We started with a helical minibinder of 78 residues, seated against an M15 family metallopeptidase from Gammaproteobacteria. However plausible they sound, the structures and binding effects described here were all computed, not measured.

The target sequence: MQRLTPETAAKWAEMVDAAAADGVTLLIVSGFRGIDYQARLIRKKINAGQTVSEILQVNAAPGFSEHHTGRAVDIATPGSRPLTEEFEDSDAFRWLRRNAARYGFSMSYPRENPYGFIYEPWHWARQG

The starting design: VKPEEAVRFYVISLRQFNVPDPKASPAFEFFIDLLGLTPEQQERLRREVREYLRRTGGRPTFDEFERWLRRLVAEVRR

Backbone model:
């Protein structure tokens, strides 16, 4: 079960319905994450031998993740591997590029974003 | 976790978000936890970082802060 703020959940539901009317299925992979959850995730990666530089290209340090706000969603669609750049080539991504702003959502980590994260076409958030 | 990697993690995260007050961030406490210090060592580290940032007005470059923090962590662990 993915948690979102009440306002974000409402806008997400409206967006899902609008996309479905256009033949596009939007699914949530991830919503709210607590700070303690983020810390455990990062510690698991460190213990598995990932370098801290590798981790910080895909995960914010605890307290810095946009998922802490409850306004961010990682989006998937049938036929595309979740949480990969493959999403960029999906009808869902094209639909989001055209329509997500009407529901207050924008892509947080475009190519060459100022945070140094990898490109994340699946990660969309409402502005605060 | 090697101390130098914990320092690198913390400083990179501050740089990513251009944090003006590092000690006010949850990332600072996570950094402390990664070091595996005794409570006394943690208290010394917190005090020294707070004093350094106050003394420098929070204006050292990230590279200066990282170099200083590496030396401090090494001293605290001795």
């Amino acid at each position: 079960m993915q948690r979102l703020t009440p306002e974000t959940a409402a806008k997400w539901a409206e967006m899902v319905d609008a996309a479905a009317a256009d033949g596009v299925t939007l699914l949530i992979v991830s919503g709210f994450r607590g700070i303690d959850y983020q810390a455990r995730l990062i510690r698991k990666k460190i213990n598995a031998g990932q370098t801290v530089s590798e981790i910080l290209q895909v995960n914010a340090a605890p307290g810095f993740s946009e998922h802490h706000t409850g306004r961010a969603v990682d989006i998937a669609t049938p036929g595309s591997r979740p949480l990969t750049e493959e999403f960029e080539d999906s009808d869902a991504f094209r639909w989001l590029r055209r329509n997500a702003a009407r529901y207050g959502f924008s892509m947080s980590y475009p190519r060459e974003n100022p945070y140094g994260f990898i490109y994340e076409p699946w990660h969309w958030a409402r502005q605060g | 976790v090697k101390p130098e990697e914990a320092v690198r993690f913390y400083v990179i995260s501050l740089r990513q978000f251009n944090v003006p007050d590092p000690k006010a961030s949850p990332a600072f406490e996570f950094f402390i936890d990664l070091l595996g210090l005794t409570p006394e060592q943690q208290e010394r580290l917190r005090r020294e970082v707070r004093e350094y940032l106050r003394r420098t007005g929070g204006r050292p470059t990230f590279d200066e802060f990282e170099r200083w923090l590496r030396r401090l962590v090494a001293e605290v662990r001795r």

The binder met the target mainly through its first two helices. On helix 1, Phe9 nestled among the target's Ile42, Val52, Leu56 and Ala61, while Ile12 leaned on Leu56. The binder's Gln16 hydrogen-bonded to the backbone of target Leu56 and Tyr115, and its neighbour Phe17 lay against the target's Ala60, Phe64, Tyr115 and Phe117.

On helix 2, Pro26 rested on target Ile35 and Gly63, Ala27 made a backbone-to-backbone hydrogen bond with target Pro62, and Phe30 covered target Ala39, Ile42 and Pro62. The binder's Ser13, Val19 and Ala27 gathered around target Phe64, while its Val1 and Leu34 reached target Ile46.

Each candidate was made from, and compared with, the best design up to that point, which I'll call the parent sequence.

## Candidate 1: A24G

The predicted affinity of the A24G variant, set against the starting design, came out ahead. Neither alanine nor glycine at this loop position kept steady contact with the target, but the binder's nearby Pro26 picked up target Pro62. Glycine allows backbone angles that alanine resists, so it may have helped helix 2 settle. This became the parent sequence.

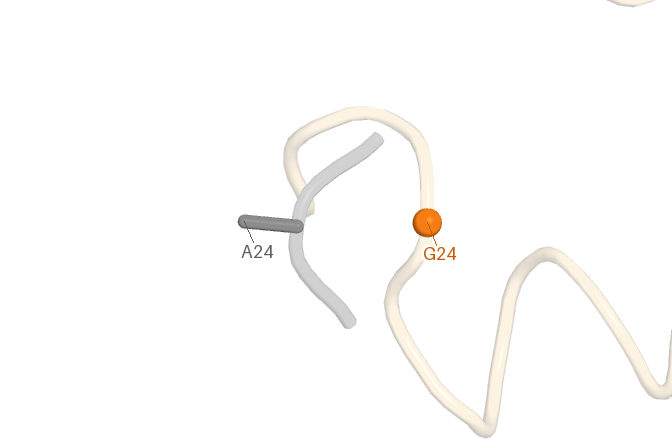
A24G, with the old binder laid onto the new pose, in the close-up colours of gray for the old side chain, orange for the new and blue for target residues, none of which was near enough to draw here. Dashes in these pictures mark polar contacts in a single prediction; the description keeps to bonds found in a majority of the models.

## Candidate 2: G57K

For G57K, the computed verdict was inconsequential. The substitution put a long, positively charged side chain into a binder loop, but lysine found no lasting partner on the target, just as glycine had found none. We kept the parent sequence.

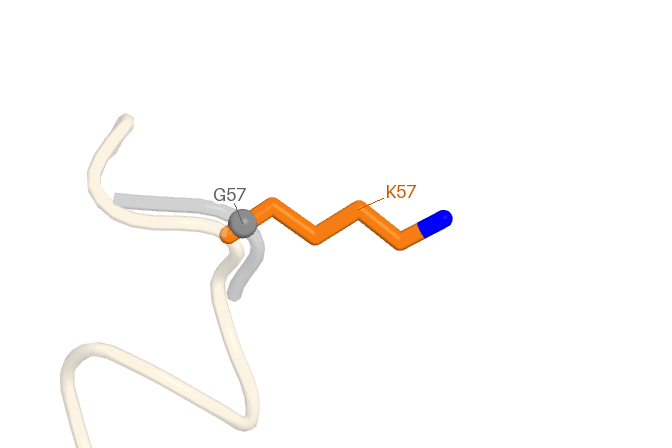
G57K, with no target residue close enough to be drawn.

## Candidate 3: Q16W

When we put Q16W into the binder, predicted affinity for the target fell sharply. Glutamine had tied helix 1 to the backbone of target Leu56 and Tyr115. With tryptophan, the binder could not be placed reliably, so I have no new contacts to describe. Presumably the large, rigid ring could neither fit that space nor stand in for the amide. Gln16 stayed.

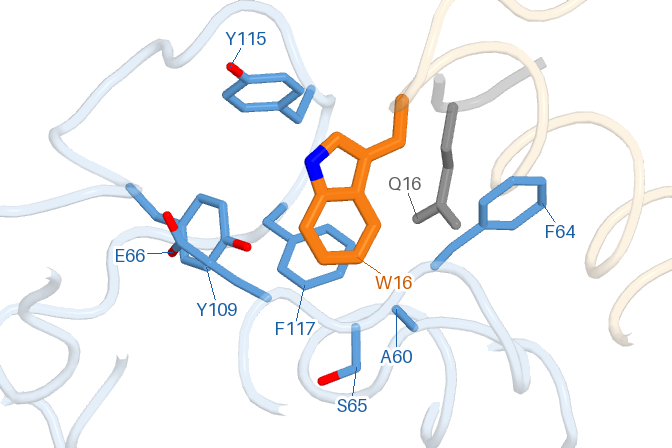
Q16W, shown with target residues including Ala60, Phe64, Tyr115 and Phe117.

## Candidate 4: F30I

The modelled affinity of the F30I variant came out far behind that of the parent sequence. Phenylalanine on helix 2 had spanned target Ala39, Ile42 and Pro62, whereas the isoleucine version had no trustworthy bound arrangement. Both residues are hydrophobic, which suggests that a shorter, branched side chain lacked the ring's reach or shape. We retained Phe30.

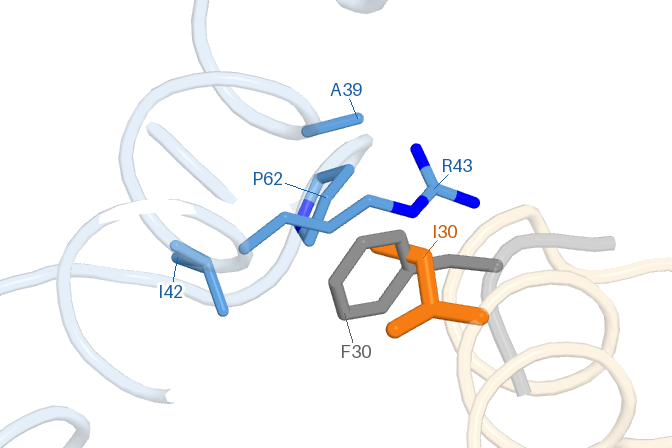
F30I beside the target's Ala39, Ile42, Arg43 and Pro62.

## Candidate 5: Q16R

The prediction for Q16R was that it was detrimental. Arginine preserved the hydrogen bonds to the backbone of target Leu56 and Tyr115, and added packing against both residues and Phe117. Next door, however, the binder's Phe17 lost target Ala60. My reading is that the longer, charged side chain made those bonds at some cost to the surrounding fit. The substitution was dropped.

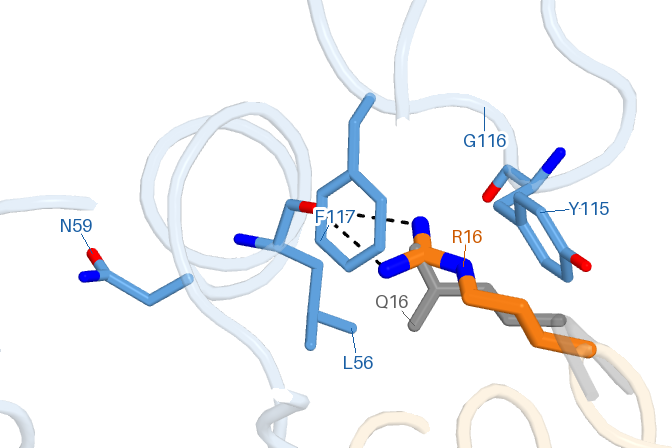
Q16R among the target's Leu56, Asn59, Tyr115, Gly116 and Phe117.

## Candidate 6: K2S

With K2S in the binder, expected affinity for the target held. Near the start of the chain, this exchanged a long, charged loop residue for a small polar one. Neither engaged the target consistently, which probably explains the indifference, and the parent sequence stood.

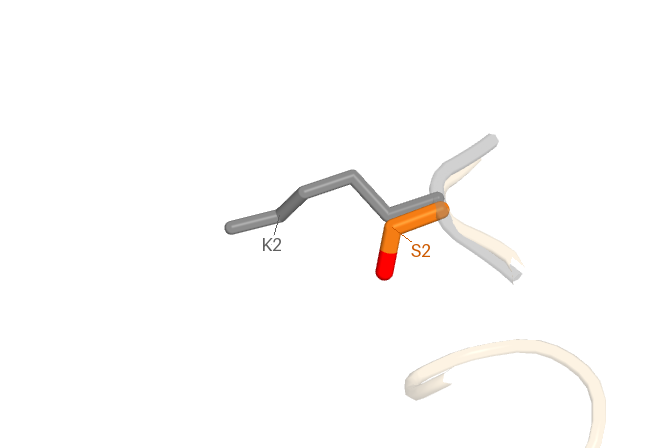
K2S, with no target residue within drawing distance.

## Candidate 7: Q16F

Set against the parent sequence, the Q16F variant came out far behind in predicted affinity. Phenylalanine's side chain cannot make glutamine's hydrogen bonds to the target backbone, and no dependable placement of the binder emerged. Together with the tryptophan result, that suggested a site poorly suited to bulky aromatic rings. We stayed with glutamine.

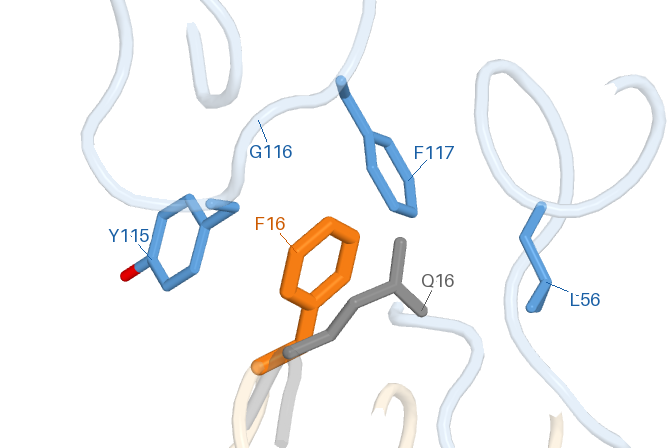
Q16F with the target's Leu56, Tyr115, Gly116 and Phe117.

## Candidate 8: Q16M

On Q16M, the computed verdict was detrimental. Methionine, flexible and close to glutamine in size, lay against target Leu56 and Phe117, but the hydrogen bonds were gone. Like arginine, it cost less than the aromatics. The site seemed to admit a flexible chain while preferring glutamine's combination of modest size and a neutral amide, so Gln16 remained.

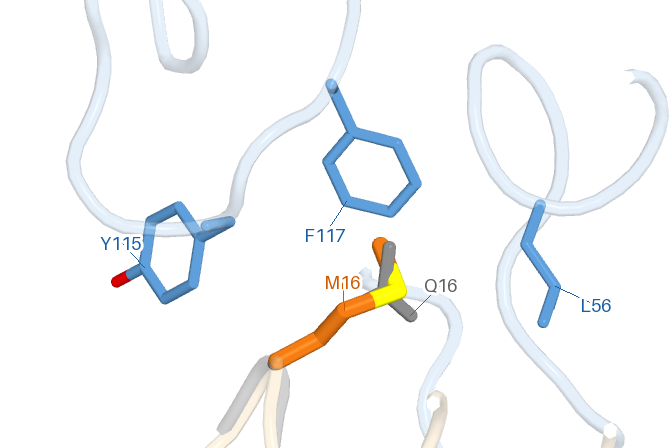
Q16M next to the target's Leu56, Tyr115 and Phe117.

## Candidate 9: I12T

When we introduced I12T, predicted affinity stayed about where it was. Threonine is smaller and more polar than isoleucine, but it is similarly branched and has a methyl group, which may be why it still rested on target Leu56. Further along helix 1, the binder's Leu14 gained contact with target Phe64. With no clear benefit, the substitution was left behind.

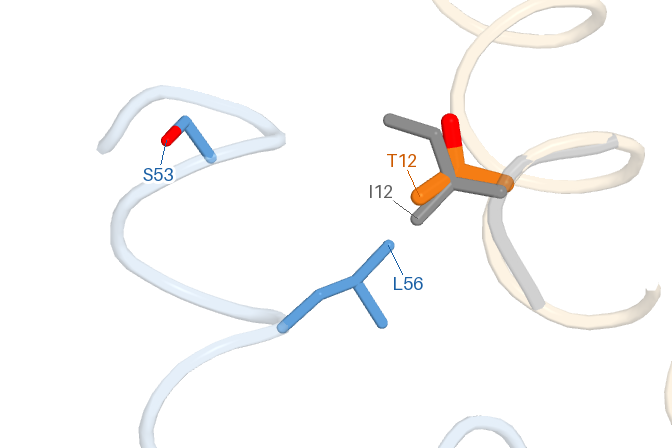
I12T near the target's Ser53 and Leu56.

## Candidate 10: F28L

The computed affinity of the F28L variant came out even with the parent sequence. This helix 2 position had no stable target contact with either side chain, yet things shifted elsewhere. The binder's Leu14 met target Phe64, its Pro22 met Gly63 and Phe64, and its Ser13 let go of Phe64. That reshuffling brought no evident advantage, and we kept Phe28.

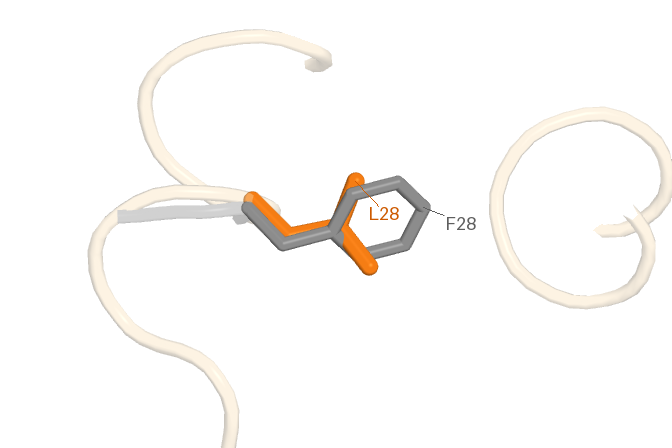
F28L, with no target residue near enough to appear.

## Candidate 11: D33L

D33L was predicted to be detrimental. Aspartate on helix 2 had only grazed target Arg43, whereas leucine settled against it, as did the binder's Phe30. So the added packing did not account for the outcome. One possibility is that a negative charge near that arginine had been worth more than a hydrophobic contact. Asp33 stayed.

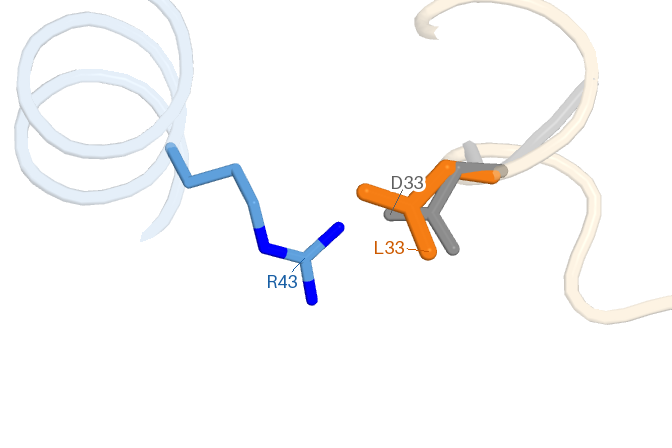
D33L alongside the target's Arg43.

## Candidate 12: V1M

When we put V1M into the binder, predicted affinity for the target rose. Methionine at the tip of the chain lay on target Ile46, as valine had. Elsewhere, the binder's Leu14 gained target Phe64 and its Phe30 gained target Arg43, while its Pro26 lost target Pro62.

The longer, more flexible side chain may have allowed a better overall seating. Both new contacts had appeared earlier without an improvement, though, so I would not credit either alone. The parent sequence now carried V1M/A24G.

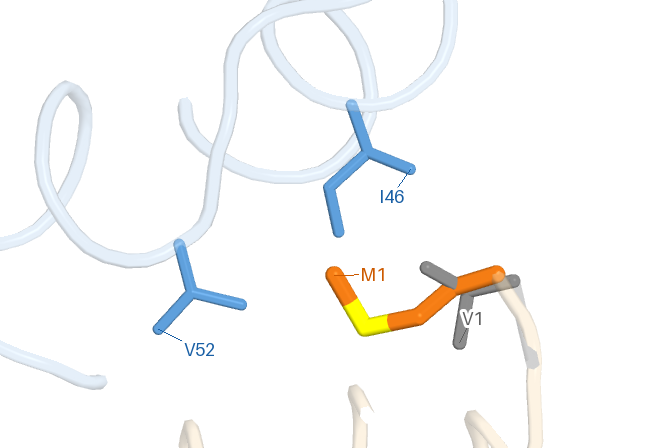
V1M with the target's Ile46 and Val52.

## Candidate 13: E5D

The expected affinity of the E5D variant, set against this new parent sequence, came out even. The substitution shortened a helix 1 side chain while preserving its negative charge. Both versions merely brushed target Val52, so there was probably little to gain or lose, and Glu5 remained.

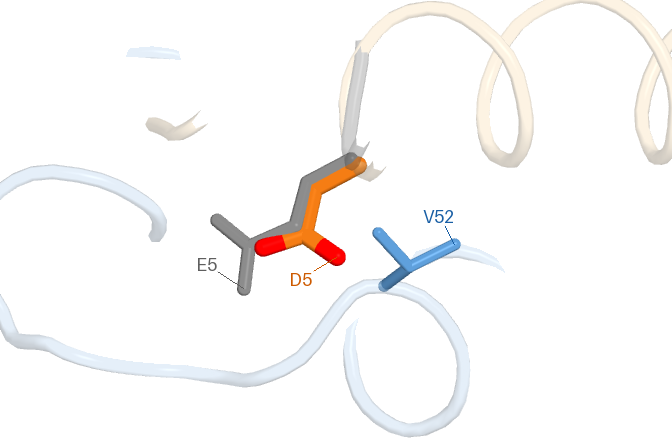
E5D beside the target's Val52.

## Candidate 14: F30G

For F30G, the modelled verdict was severely detrimental. Phenylalanine had covered target Ala39, Ile42, Arg43 and Pro62, while glycine only skimmed Ile35, Pro62 and Gly63. The disturbance spread: the binder's Gln16 lost its hydrogen bond to target Leu56, its Phe17 lost Ala60, and its Pro26 lost Ile35.

New contacts, from binder Met1 to target Arg43 and from binder Glu5 to target Ile46 and Val52, did not compensate. Taken with F30I, this suggested that the ring helped position the whole interface, and glycine may also have loosened helix 2. We kept Phe30.

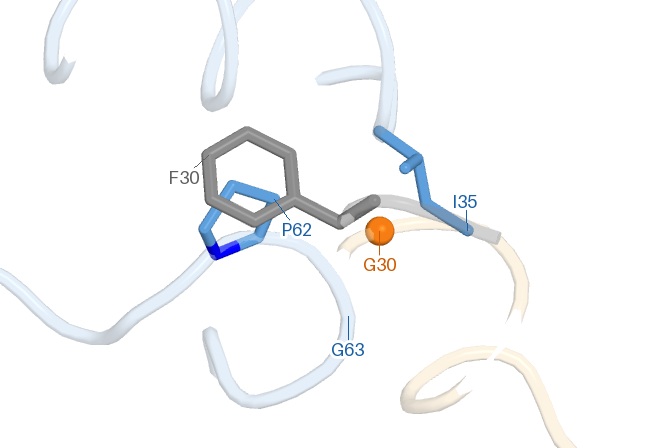
F30G, with the old binder laid onto the new pose, near the target's Ile35, Pro62 and Gly63.

## Candidate 15: V19Y

Once V19Y was in the binder, computed affinity held. Valine, in the loop after helix 1, had sat against target Phe64, and tyrosine did the same. There was apparently room for an aromatic ring but no reward for it, so the substitution was not carried forward.

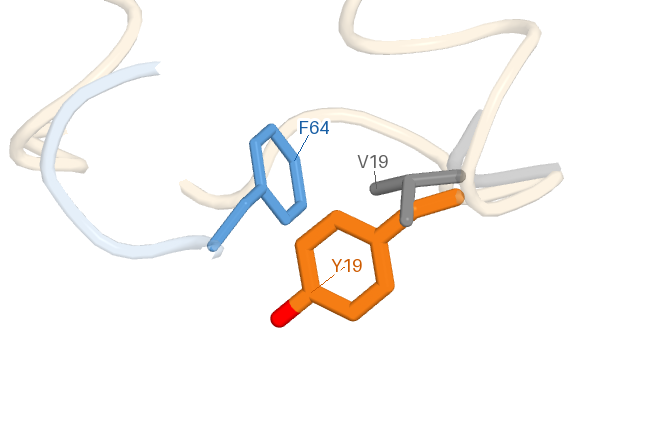
V19Y with the target's Phe64.

## Candidate 16: R77K

In predicted affinity, the R77K variant came out level with the parent sequence. One positive residue replaced another near the end of helix 4, and neither made sustained contact with the target. We left Arg77 in place.

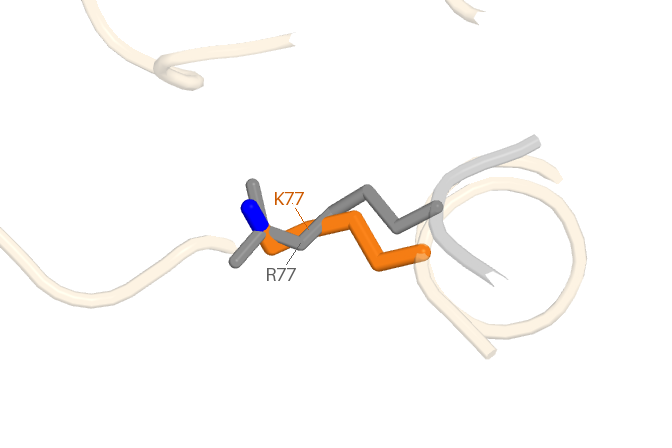
R77K, with no target residue close enough to show.

## Candidate 17: E40A

E40A was computed to be inconsequential. It removed a negative charge from helix 3 in favor of a small residue that suits helices well. Neither glutamate nor alanine had a regular partner on the target, and the parent sequence was unchanged.

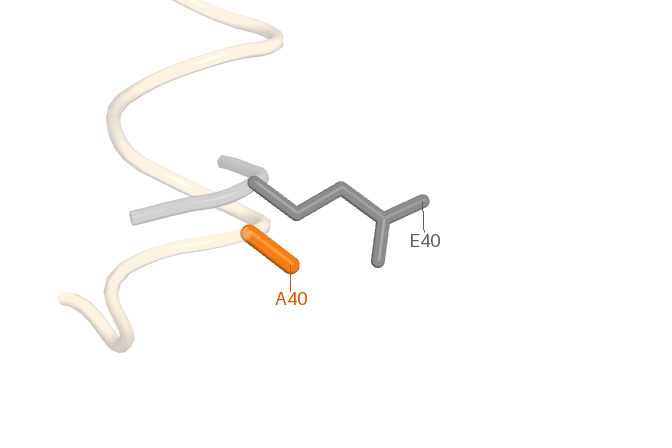
E40A, with no target residue lying near enough to draw.

## Candidate 18: F65Y

When we made F65Y, predicted affinity for the target held steady. The substitution added a hydroxyl to a helix 4 ring that had no persistent target contact before or after. The binder's Phe9 did pick up target Ile55, but with no clear gain we kept Phe65.

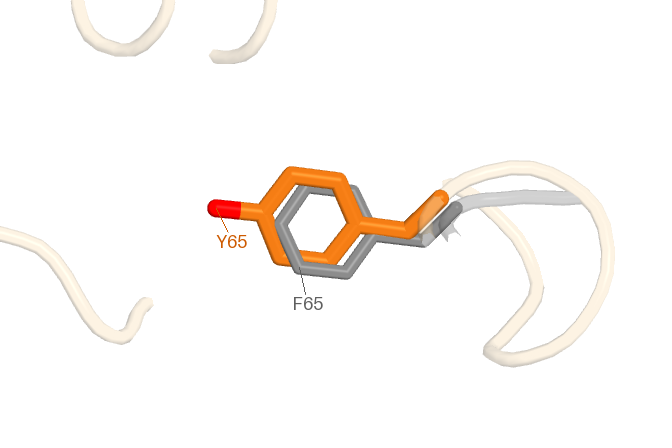
F65Y, with no target residue in drawing range.

## The resulting design and what it taught us

The best design overall was V1M/A24G. Its predicted binding was far better than that of the starting design, and its interface was modelled with confidence.

The final sequence: MKPEEAVRFYVISLRQFNVPDPKGSPAFEFFIDLLGLTPEQQERLRREVREYLRRTGGRPTFDEFERWLRRLVAEVRR

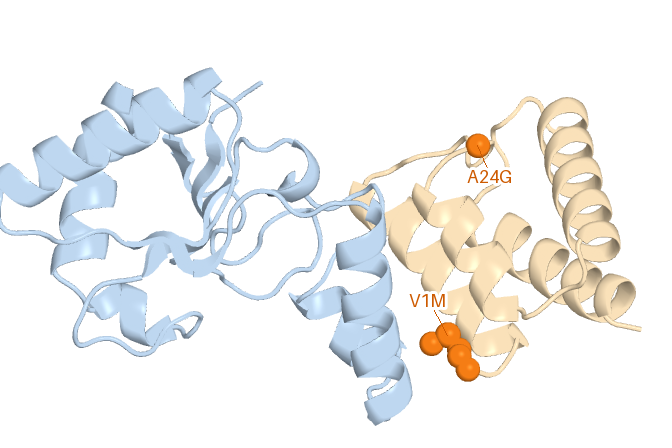
The whole final complex, with the target in pale blue, the binder in pale orange and the V1M/A24G substitutions as orange spheres.

So what did this target want from a binder? The predictions favored a largely hydrophobic face on helices 1 and 2, with particular demands at two binder positions. At 16, they favored glutamine, whose neutral amide bonded to the backbone of target Leu56 and Tyr115. At 30, they favored phenylalanine, whose ring spanned target Ala39, Ile42, Arg43 and Pro62. The binder's Phe9 and Phe17 also packed broadly, and its Pro26 and Ala27 met the target loop around Pro62 and Gly63, but these were never substituted, so their preferences remained untested.

Around that core, the predictions favored a flexible, hydrophobic methionine at binder position 1, against target Ile46, and glycine in the loop at 24. They tolerated threonine at 12 and tyrosine at 19, and apart from A24G they were indifferent to the substitutions made away from the interface.

They argued most strongly against aromatic rings at 16 and against shrinking the side chain at 30. They also disfavored arginine or methionine at 16, and leucine in place of the binder's Asp33, where an acidic side chain near target Arg43 was preferred to extra packing.